# Side-chain swaps in a nanobody designed against C-C motif chemokine 27a

Target, C-C motif chemokine 27a from Syngnathinae: MDLKVTAVTLCLCALAFHSTEGGFPKCCVKTRDSVPRFKLMMVRKWHMQESSGPCDINAFVLYVAGRRKPICAHPKVRIHLKQVRRQIMQMKRRKSAEMQ

Starting nanobody (numbered sequentially, not by an antibody scheme): QVQLQESGGGLVQPGSSLRLSCAASGFTFSSHSMHWVRQAPGKGPEWVSIIRKDPGNKNYATSVKGRFSISRDNPSKTLYLQMNSLRPEDSAVYYCARLEAYYDSDGDYDLGVYYRGQGTQVTVSS

Co-folded model of the target and the binder:
């Protein structure tokens, strides 16, 4: 028995399990209008939820470090997140210049 | 207390039609969007359809679009799913469901939690 053939077979089985993990649409039902800056600074990823599909409302879904579950925020919070991330980038550039 | 009770399932042949019903109580039915979700043996749950407070505002999963029709009767607090041109792959337990807001200990809103009934079995087999 070739070990490489066995490993490929096991990988295909794992892919089949992943393809069957579809399920309930994950939908925000209510949102908060603002998210504290310290949480916005820890956002790892995000996406927009659209009301045109299985979900009722538009929402800005935030994934914050240290939390398993996302935060459901009003779509306007996307602007606030962009501002926070821009400020972080400016501080990093300023620190790099000062160290020279 | 929110209660949802599905009925109308059965054993039918491919190409047949069935109409599922869901009796709702314990909440203001007309103020909530309602969902149908199904779960086949050995698979995760699959979203089927939503109908919103405005009954003309509906959406369907691509797998059932054109074959299934969701509707509601607000006076009788009843949700319906008309299933036409049934296929063996439609075999599942069908649940009506209401999606609720979920709050964590920090006061943030998480993704919603589905509340569902006990379900009704639909089996499509020759």
């Amino acid at each position: 028995m070739d070990l490489k053939v066995t490993a490929v077979t096991l990988c295909l089985c794992a892919l089949a399990f992943h393809s069957t993990e579809g399920g309930f649409p994950k939908c925000c039902v209510k949102t908060r209008d603002s998210v504290p800056r310290f949480k916005l600074m820890m956002v790892r990823k995000w996406h927009m939820q659209e009301s045109s599909g299985p979900c009722d409302i538009n929402a800005f879904v935030l994934y914050v470090a240290g939390r398993r579950k996302p935060i459901c925020a009003h779509p306007k919070v996307r602007i606030h997140l962009k501002q926070v991330r821009r400020q972080i980038m400016q501080m990093k550039r300023r620190k790099s210049a000062e160290m020279q | 207390q929110v209660q949802l009770q599905e009925s109308g399932g059965g054993l039918v042949q491919p190409g047949s039609s069935l109409r599922l019903s869901c009796a709702a109580s314990g909440f203001t039915f007309s103020s909530h969007s309602m969902h149908w979700v199904r779960q086949a043996p050995g698979k995760g749950p699959e979203w089927v359809s939503i109908i919103r407070k405005d009954p003309g505002n509906k959406n369907y999963a691509t797998s059932v679009k054109g074959r299934f029709s969701i509707s509601r009767d607000n006076p009788s607090k009843t949700l319906y799913l008309q299933m036409n041109s049934l296929r063996p792959e439609d075999s599942a337990v069908y649940y009506c469901a209401r999606l609720e807001a979920y709050y964590d200990s920090d006061g943030d809103y998480d993704l919603g939690v589905y509340y569902r009934g006990q379900g009704t079995q639909v089996t499509v087999s020759s």

All structures, gains and losses described here are computed estimates, not measurements.

1. The first candidate applies Asp108Glu, Asp110Tyr and Gly112Ser to CDR3 of the starting design, the initial reference. Asp108 forms salt bridges with target Arg32, Lys39 and Arg67, Asp110 rests against target Lys69, and Gly112 shares a backbone hydrogen bond with target Cys27. The swaps are predicted to destabilize the complex severely. No reliable binding geometry emerges. A side chain at 112 may crowd the backbone pairing, but its effect is not isolated.

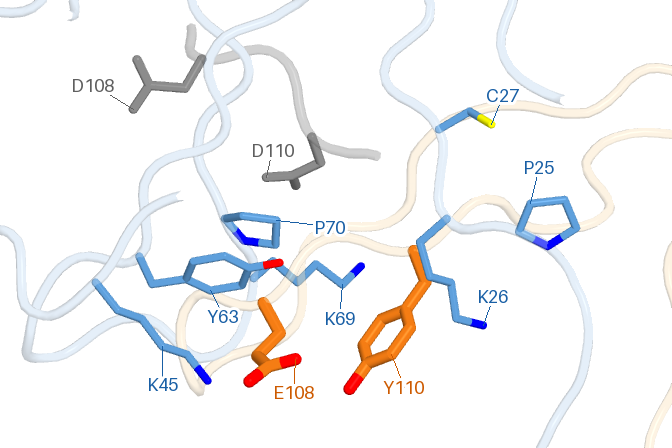
Asp108Glu and Asp110Tyr overlaid on the reference pose, with old side chains gray, new ones orange and target residues, including Lys26, Lys69 and Pro70, blue. Only one of the repeated predictions is pictured each time, with dashes for its possible hydrogen bonds; the description keeps to bonds found in a majority of the models.

2. Ala101Pro and Leu111Gly alter two nonpolar contacts: Ala101 touches target Val29 and Lys30, while Leu111 lies against target Lys26, Cys27, Cys28 and Pro70. This candidate ranks worse than the reference. Its placement is uncertain, but glycine plausibly gives up the leucine's packing and loosens the loop.

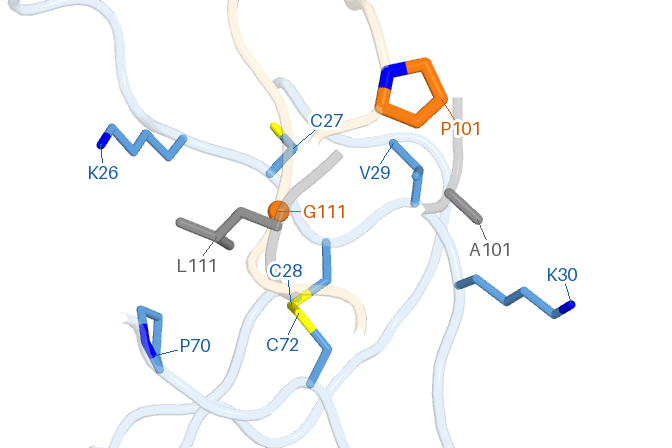
Leu111Gly and Ala101Pro with target Lys26 through Lys30, Pro70 and Cys72.

3. Ala101Phe enlarges the residue facing target Val29 and Lys30. Tyr109Leu replaces a ring that contacts target Lys30 and Thr31, at a position whose backbone pairs with target Cys72. By the model, the candidate is far less likely to bind. Its contacts cannot be assigned; crowding at 101 and loss of the ring at 109 are both possible causes.

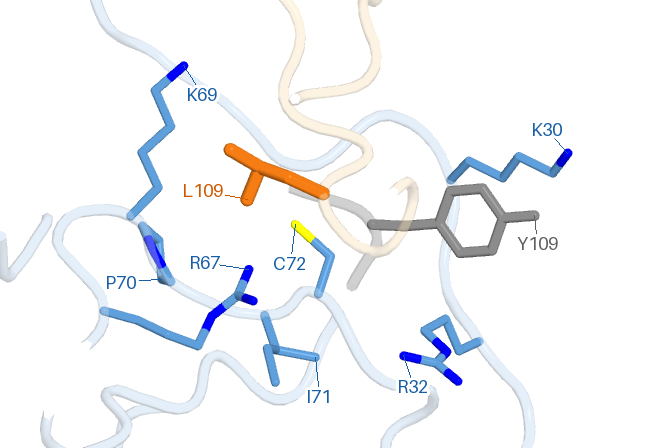
Tyr109Leu with target Lys30, Arg32, Ile71 and Cys72.

4. Ala101Tyr, Asp108Glu and Leu111Tyr enlarge, respectively, the alanine beside target Val29, the aspartate bridging target Arg32, Lys39 and Arg67, and the leucine over target Cys27 and Cys28. The combination is predicted to be deleterious. The model settles on no dependable arrangement, perhaps because these sites have little room for larger groups.

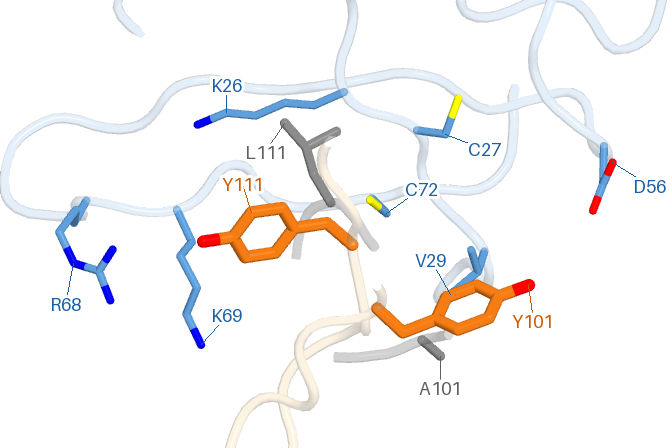
Leu111Tyr and Ala101Tyr with target Lys26, Cys27, Val29 and Lys69.

5. Ala101Pro is paired with Asp110Ser. In the reference, Ala101 meets target Val29 and Lys30, and Asp110 touches target Lys69 without forming a salt bridge. The pair is predicted to stabilize the complex substantially, and this candidate becomes the reference. Pro101 keeps the alanine's contacts, and Ser110 hydrogen-bonds to the backbone of target Pro70. Binder Tyr102 and Asp106 gain packing against target Lys69 and Arg67, respectively. Proline may stiffen the loop while serine removes a poorly compensated charge, though their contributions cannot be separated. The result also points to Leu111Gly as the likelier liability in candidate 2.

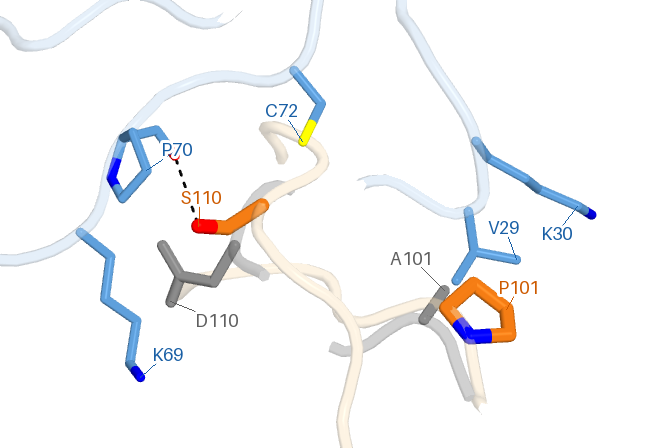
Asp110Ser and Ala101Pro with target Val29, Lys30, Lys69 and Pro70, the earlier binder overlaid on the new pose.

6. Arg52Glu and Tyr115Phe come next. Arg52, in CDR2, forms a salt bridge with target Asp56 and hydrogen-bonds to the backbone of target Ser51, Gly53 and Cys55; Tyr115 has no persistent partner. A much weaker binder is expected. Glu52 loses those bonds and puts a negative charge near target Asp56, while Phe115 remains out of contact, so the charge reversal is the probable cause.

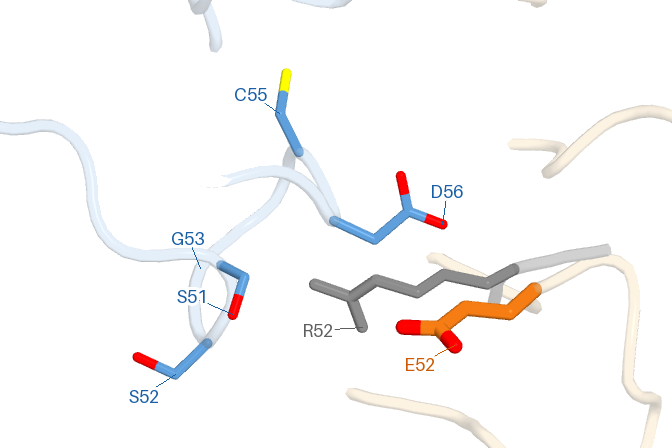
Arg52Glu with target Ser51, Gly53, Cys55 and Asp56.

7. This candidate carries Gly56Ser, Tyr102Gln and Ser110Leu. Binder Gly56, in CDR2, makes no lasting contact, Tyr102 leans on target Lys69, and Ser110 bonds to the backbone of target Pro70. The set is predicted to be beneficial and is carried forward as the new reference. Leu110 now lies against target Lys69, while Ser56 and Gln102 have no steady partners. Binder Asp106 gains a salt bridge to target Lys39 but loses its packing on Arg67, and binder Leu111 picks up contact with target Cys28. Leucine against the lysine's aliphatic stem may outweigh the lost hydrogen bond, although no swap is tested alone.

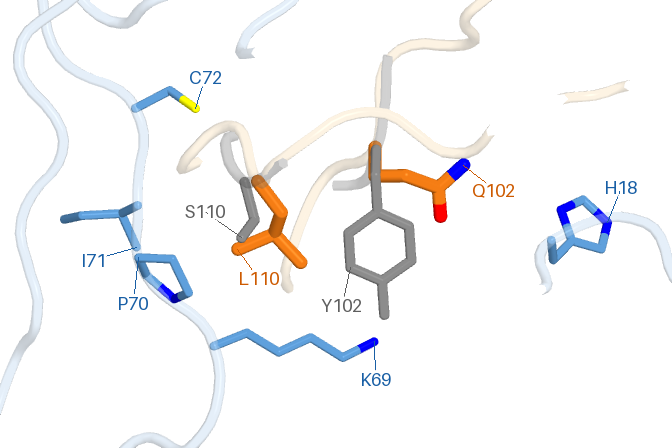
Ser110Leu and Tyr102Gln with target His18, Lys69 and Pro70.

8. Leu99Gly, Tyr109Ser and Tyr114Val each shorten a CDR3 side chain. Leu99 contacts target Cys27 and Val29, Tyr109 spans target Lys30 to Arg32, and Tyr114 meets target Phe24. The candidate ranks far below the reference. It cannot be placed reliably, as might follow from removing so much packing surface.

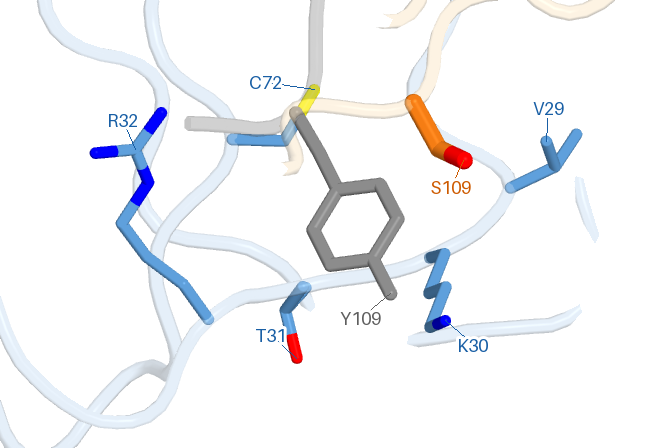
Tyr109Ser with target Lys30, Thr31, Arg32 and Cys72.

9. Asp108Ser, Gly112Tyr and Tyr115Leu replace, in turn, the acid paired with target Arg32 and Lys39, the glycine bonded to target Cys27, and a tyrosine with no regular contact. Binding is much less likely, according to the model. No trustworthy geometry is found. Lost charge pairing at 108 or a ring obstructing the backbone at 112 could account for this.

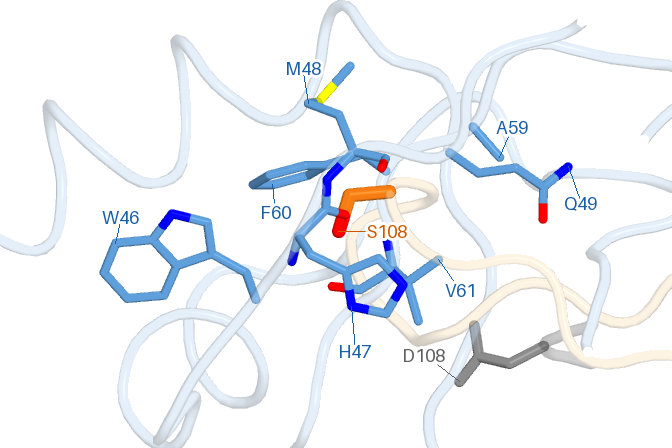
Asp108Ser overlaid on the reference pose, with target Trp46 through Gln49 and Phe60.

10. Asp108Val and Tyr109Val change adjacent residues. Asp108 bridges target Arg32 and Lys39 and touches Ile71; Tyr109 covers target Lys30 to Arg32 and pairs with the Cys72 backbone. The swaps are predicted to be strongly deleterious. Val108 keeps only the Ile71 contact. Val109 retains the backbone bond and touches target Lys30, Arg32 and Cys72, while binder Asn59 loses target Gly53. Backbone pairing apparently cannot make up for the missing salt bridges and ring.

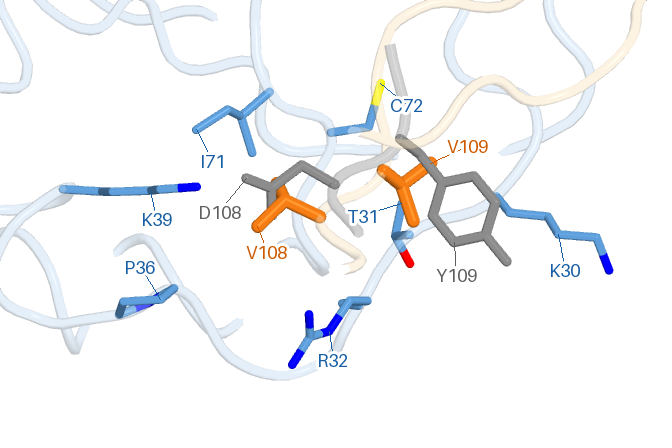
Tyr109Val and Asp108Val with target Lys30, Arg32, Lys39, Ile71 and Cys72.

11. Gln102Thr, Leu110Trp and Tyr115Phe are introduced together. Of the outgoing residues, only Leu110 consistently touches the target, at Lys69. The model predicts marked destabilization of the complex. The new contacts are unresolved; tryptophan may be too bulky at 110, but the other swaps cannot be excluded.

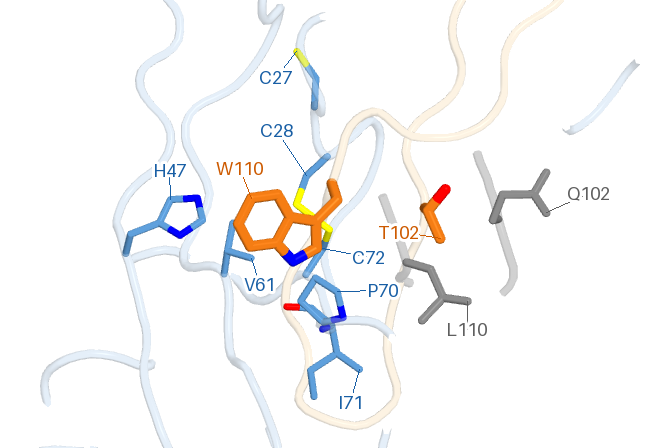
Leu110Trp and Gln102Thr overlaid on the reference pose, with target Cys27, Cys28 and Pro70 through Cys72.

12. Tyr109Glu and Tyr114Val replace the rings lying on target Lys30 to Arg32 and on target Phe24, respectively. This candidate is expected to bind far more weakly. The binder shifts: Glu109 still touches target Lys30 and Thr31 but loses Arg32 and the Cys72 backbone bond, while Val114 stays on Phe24. Despite its basic neighbors, position 109 seems to call for packing more than charge.

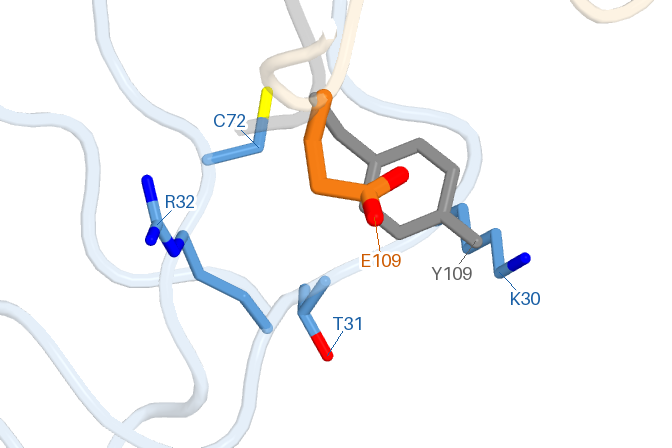
Tyr109Glu with target Lys30, Thr31, Arg32 and Cys72.

13. His35Val changes a CDR1 residue that grazes target Pro54, and Arg52Val changes the arginine holding target Asp56 and the nearby backbone. The pair ranks much worse. Neither valine keeps a steady contact, and the binder moves. Its Pro45 and Arg116 reach target Gly23 and Phe24, respectively, while its Asn59 leaves Gly53. As in candidate 6, loss of the arginine's polar network is the likely reason.

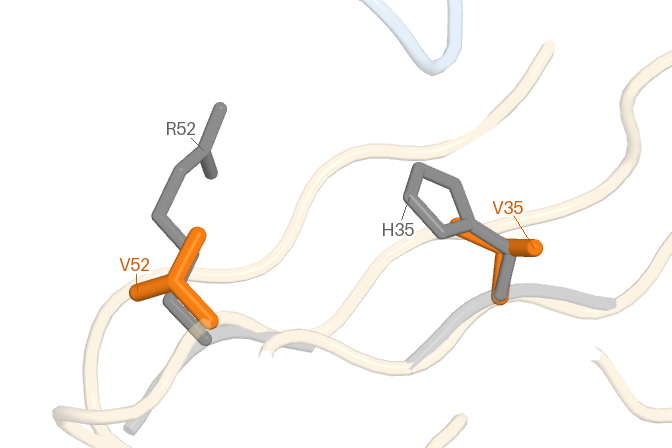
Arg52Val and His35Val, the earlier binder overlaid on the new pose, with no target residue near enough to draw.

14. Leu110Gln puts a polar group where leucine meets target Lys69, and Gly112Asn adds a side chain where the binder's backbone pairs with target Cys27. The predicted effect is highly deleterious. No convincing placement results. Every replacement of Gly112 so far accompanies a large loss, suggesting a tight fit, though each comes with other swaps.

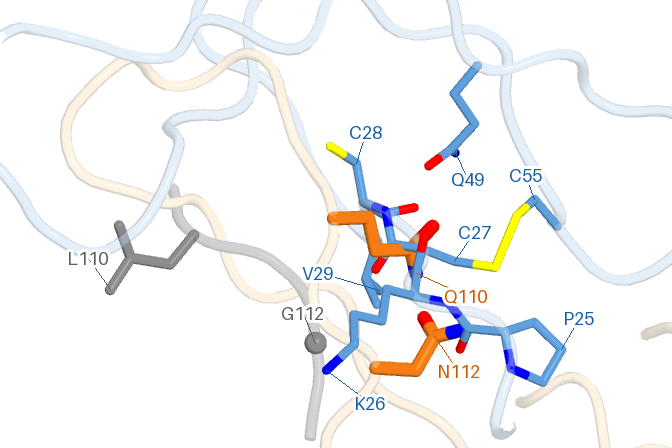
Leu110Gln and Gly112Asn overlaid on the reference pose, with target Pro25 through Val29.

15. Ile50Asn, Asp104Val and Tyr109Trp span CDR2 and CDR3. Ile50 sits on target Pro54, Asp104 forms a salt bridge with target Arg67, and Tyr109 engages target Lys30 to Arg32 and Cys72. The complex is predicted to be greatly destabilized. In a shifted arrangement, Asn50 bonds to the backbone of target Gly53, while Val104 and Trp109 only brush target Lys69 and Cys72, respectively. Despite some new packing nearby, binder Arg52 loses its bonds to target Gly53 and Cys55, and binder Trp47 loses target Pro25. The damage probably involves both loops.

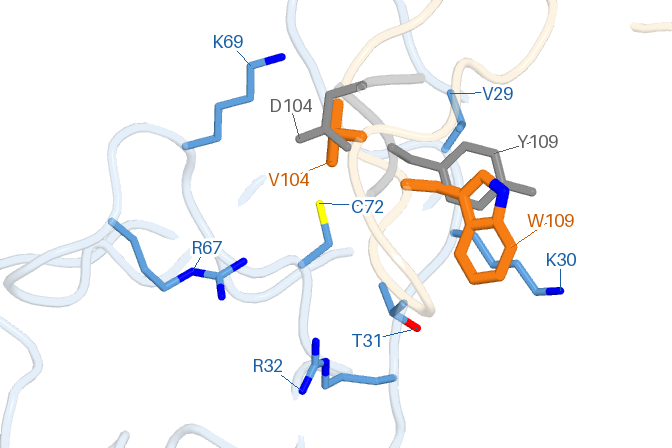
Tyr109Trp and Asp104Val with target Lys30, Arg32, Arg67, Lys69 and Cys72.

16. Glu100Phe, Asp106Gln and Asp108Gln remove negative charge from CDR3. Glu100 skims target Val29, Asp106 pairs with target Lys39 and Arg67, and Asp108 with target Arg32 and Lys39. By the model, this candidate is far less likely to bind. Phe100 remains marginal, Gln106 disengages, and Gln108 only hydrogen-bonds to Arg32. Some packing on target Lys30, Thr31 and Gly53 also disappears. Neutral amides appear to be poor substitutes for carboxylates at this basic patch.

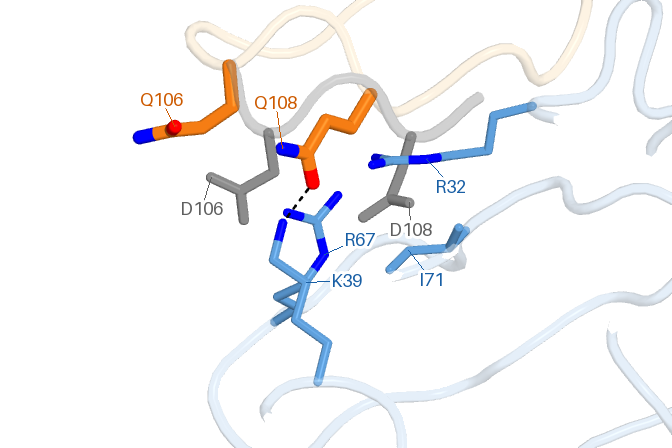
Asp108Gln and Asp106Gln with target Arg32, Lys39, Arg67 and Ile71.

17. Pro101Phe and Leu111Phe place rings where proline touches target Val29 and Lys30 and leucine touches target Lys26 to Cys28 and Pro70. The candidate ranks far worse. Its geometry is uncertain, but the outcome agrees with candidates 3 and 4 in suggesting that aromatic groups fit these sites poorly.

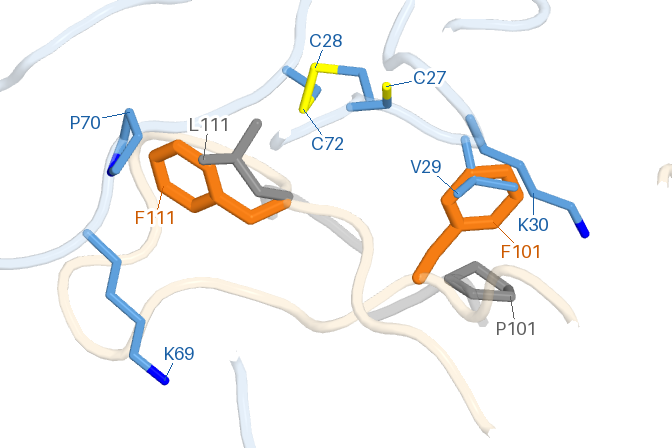
Leu111Phe and Pro101Phe overlaid on the reference pose, with target Cys27 through Lys30 and Pro70.

18. Pro101Asp, Leu110Phe and Leu111Asp replace the proline beside target Val29 and Lys30, the leucine on target Lys69, and the leucine over target Cys27, Cys28 and Pro70. A far weaker binder is predicted. No credible arrangement is obtained, possibly because carboxylates are costly to bury against largely nonpolar surfaces; bulk at 110 may also contribute.

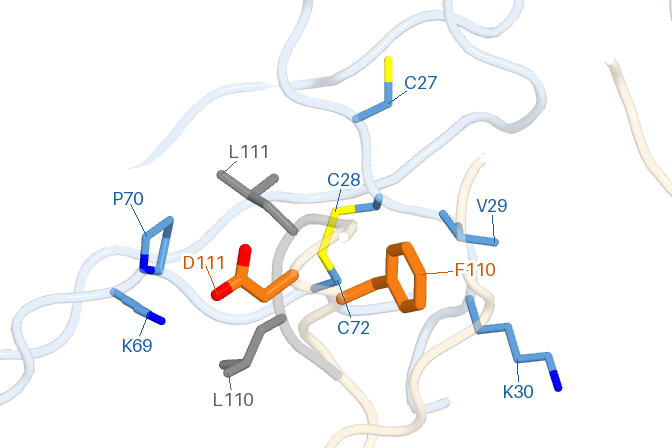
Leu111Asp and Leu110Phe overlaid on the reference pose, with target Cys27, Cys28, Lys69 and Pro70.

The best design overall is candidate 7, which differs from the start by Gly56Ser, Ala101Pro, Tyr102Gln and Asp110Leu. It ranks far better than the starting nanobody, and its interface is predicted with moderate confidence.

Final sequence: QVQLQESGGGLVQPGSSLRLSCAASGFTFSSHSMHWVRQAPGKGPEWVSIIRKDPSNKNYATSVKGRFSISRDNPSKTLYLQMNSLRPEDSAVYYCARLEPQYDSDGDYLLGVYYRGQGTQVTVSS

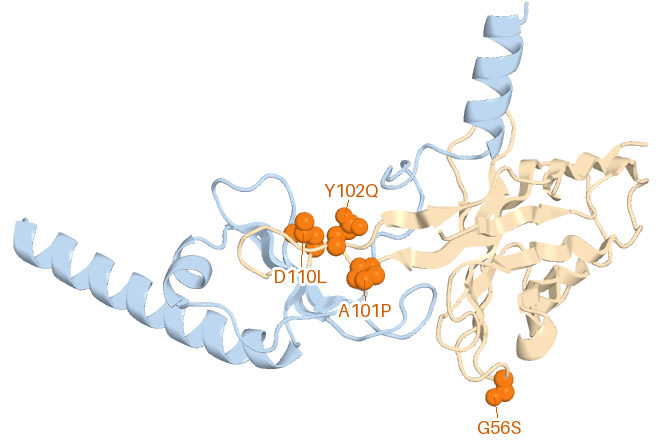
The final complex, with the target pale blue, the binder pale orange and side chains that differ from the start as orange spheres.

The predictions favor a binder that complements the target's charges. Aspartates at binder positions 104, 106 and 108 face the basic patch of target Arg32, Lys39 and Arg67, while binder Arg52 holds target Asp56 and the preceding backbone. CDR3 pairs backbone to backbone with target Cys72 through Tyr109, and with target Cys27 through Gly112. Nonpolar packing completes the site: binder Leu99, Pro101 and Leu111 cover target Lys26 to Lys30, binder Val37, Pro45 and Tyr114 surround target Phe24, and binder Trp47 and Ile50 meet target Pro54.

The predicted gains come with a compact proline at 101 and an uncharged serine or leucine at 110. The predictions disfavor removing Arg52, neutralizing the CDR3 aspartates at the basic patch, replacing Tyr109 or Leu111, adding a side chain at 112, and placing aromatic rings at 101 or 110. Because every candidate combines swaps, these preferences for individual positions remain inferences.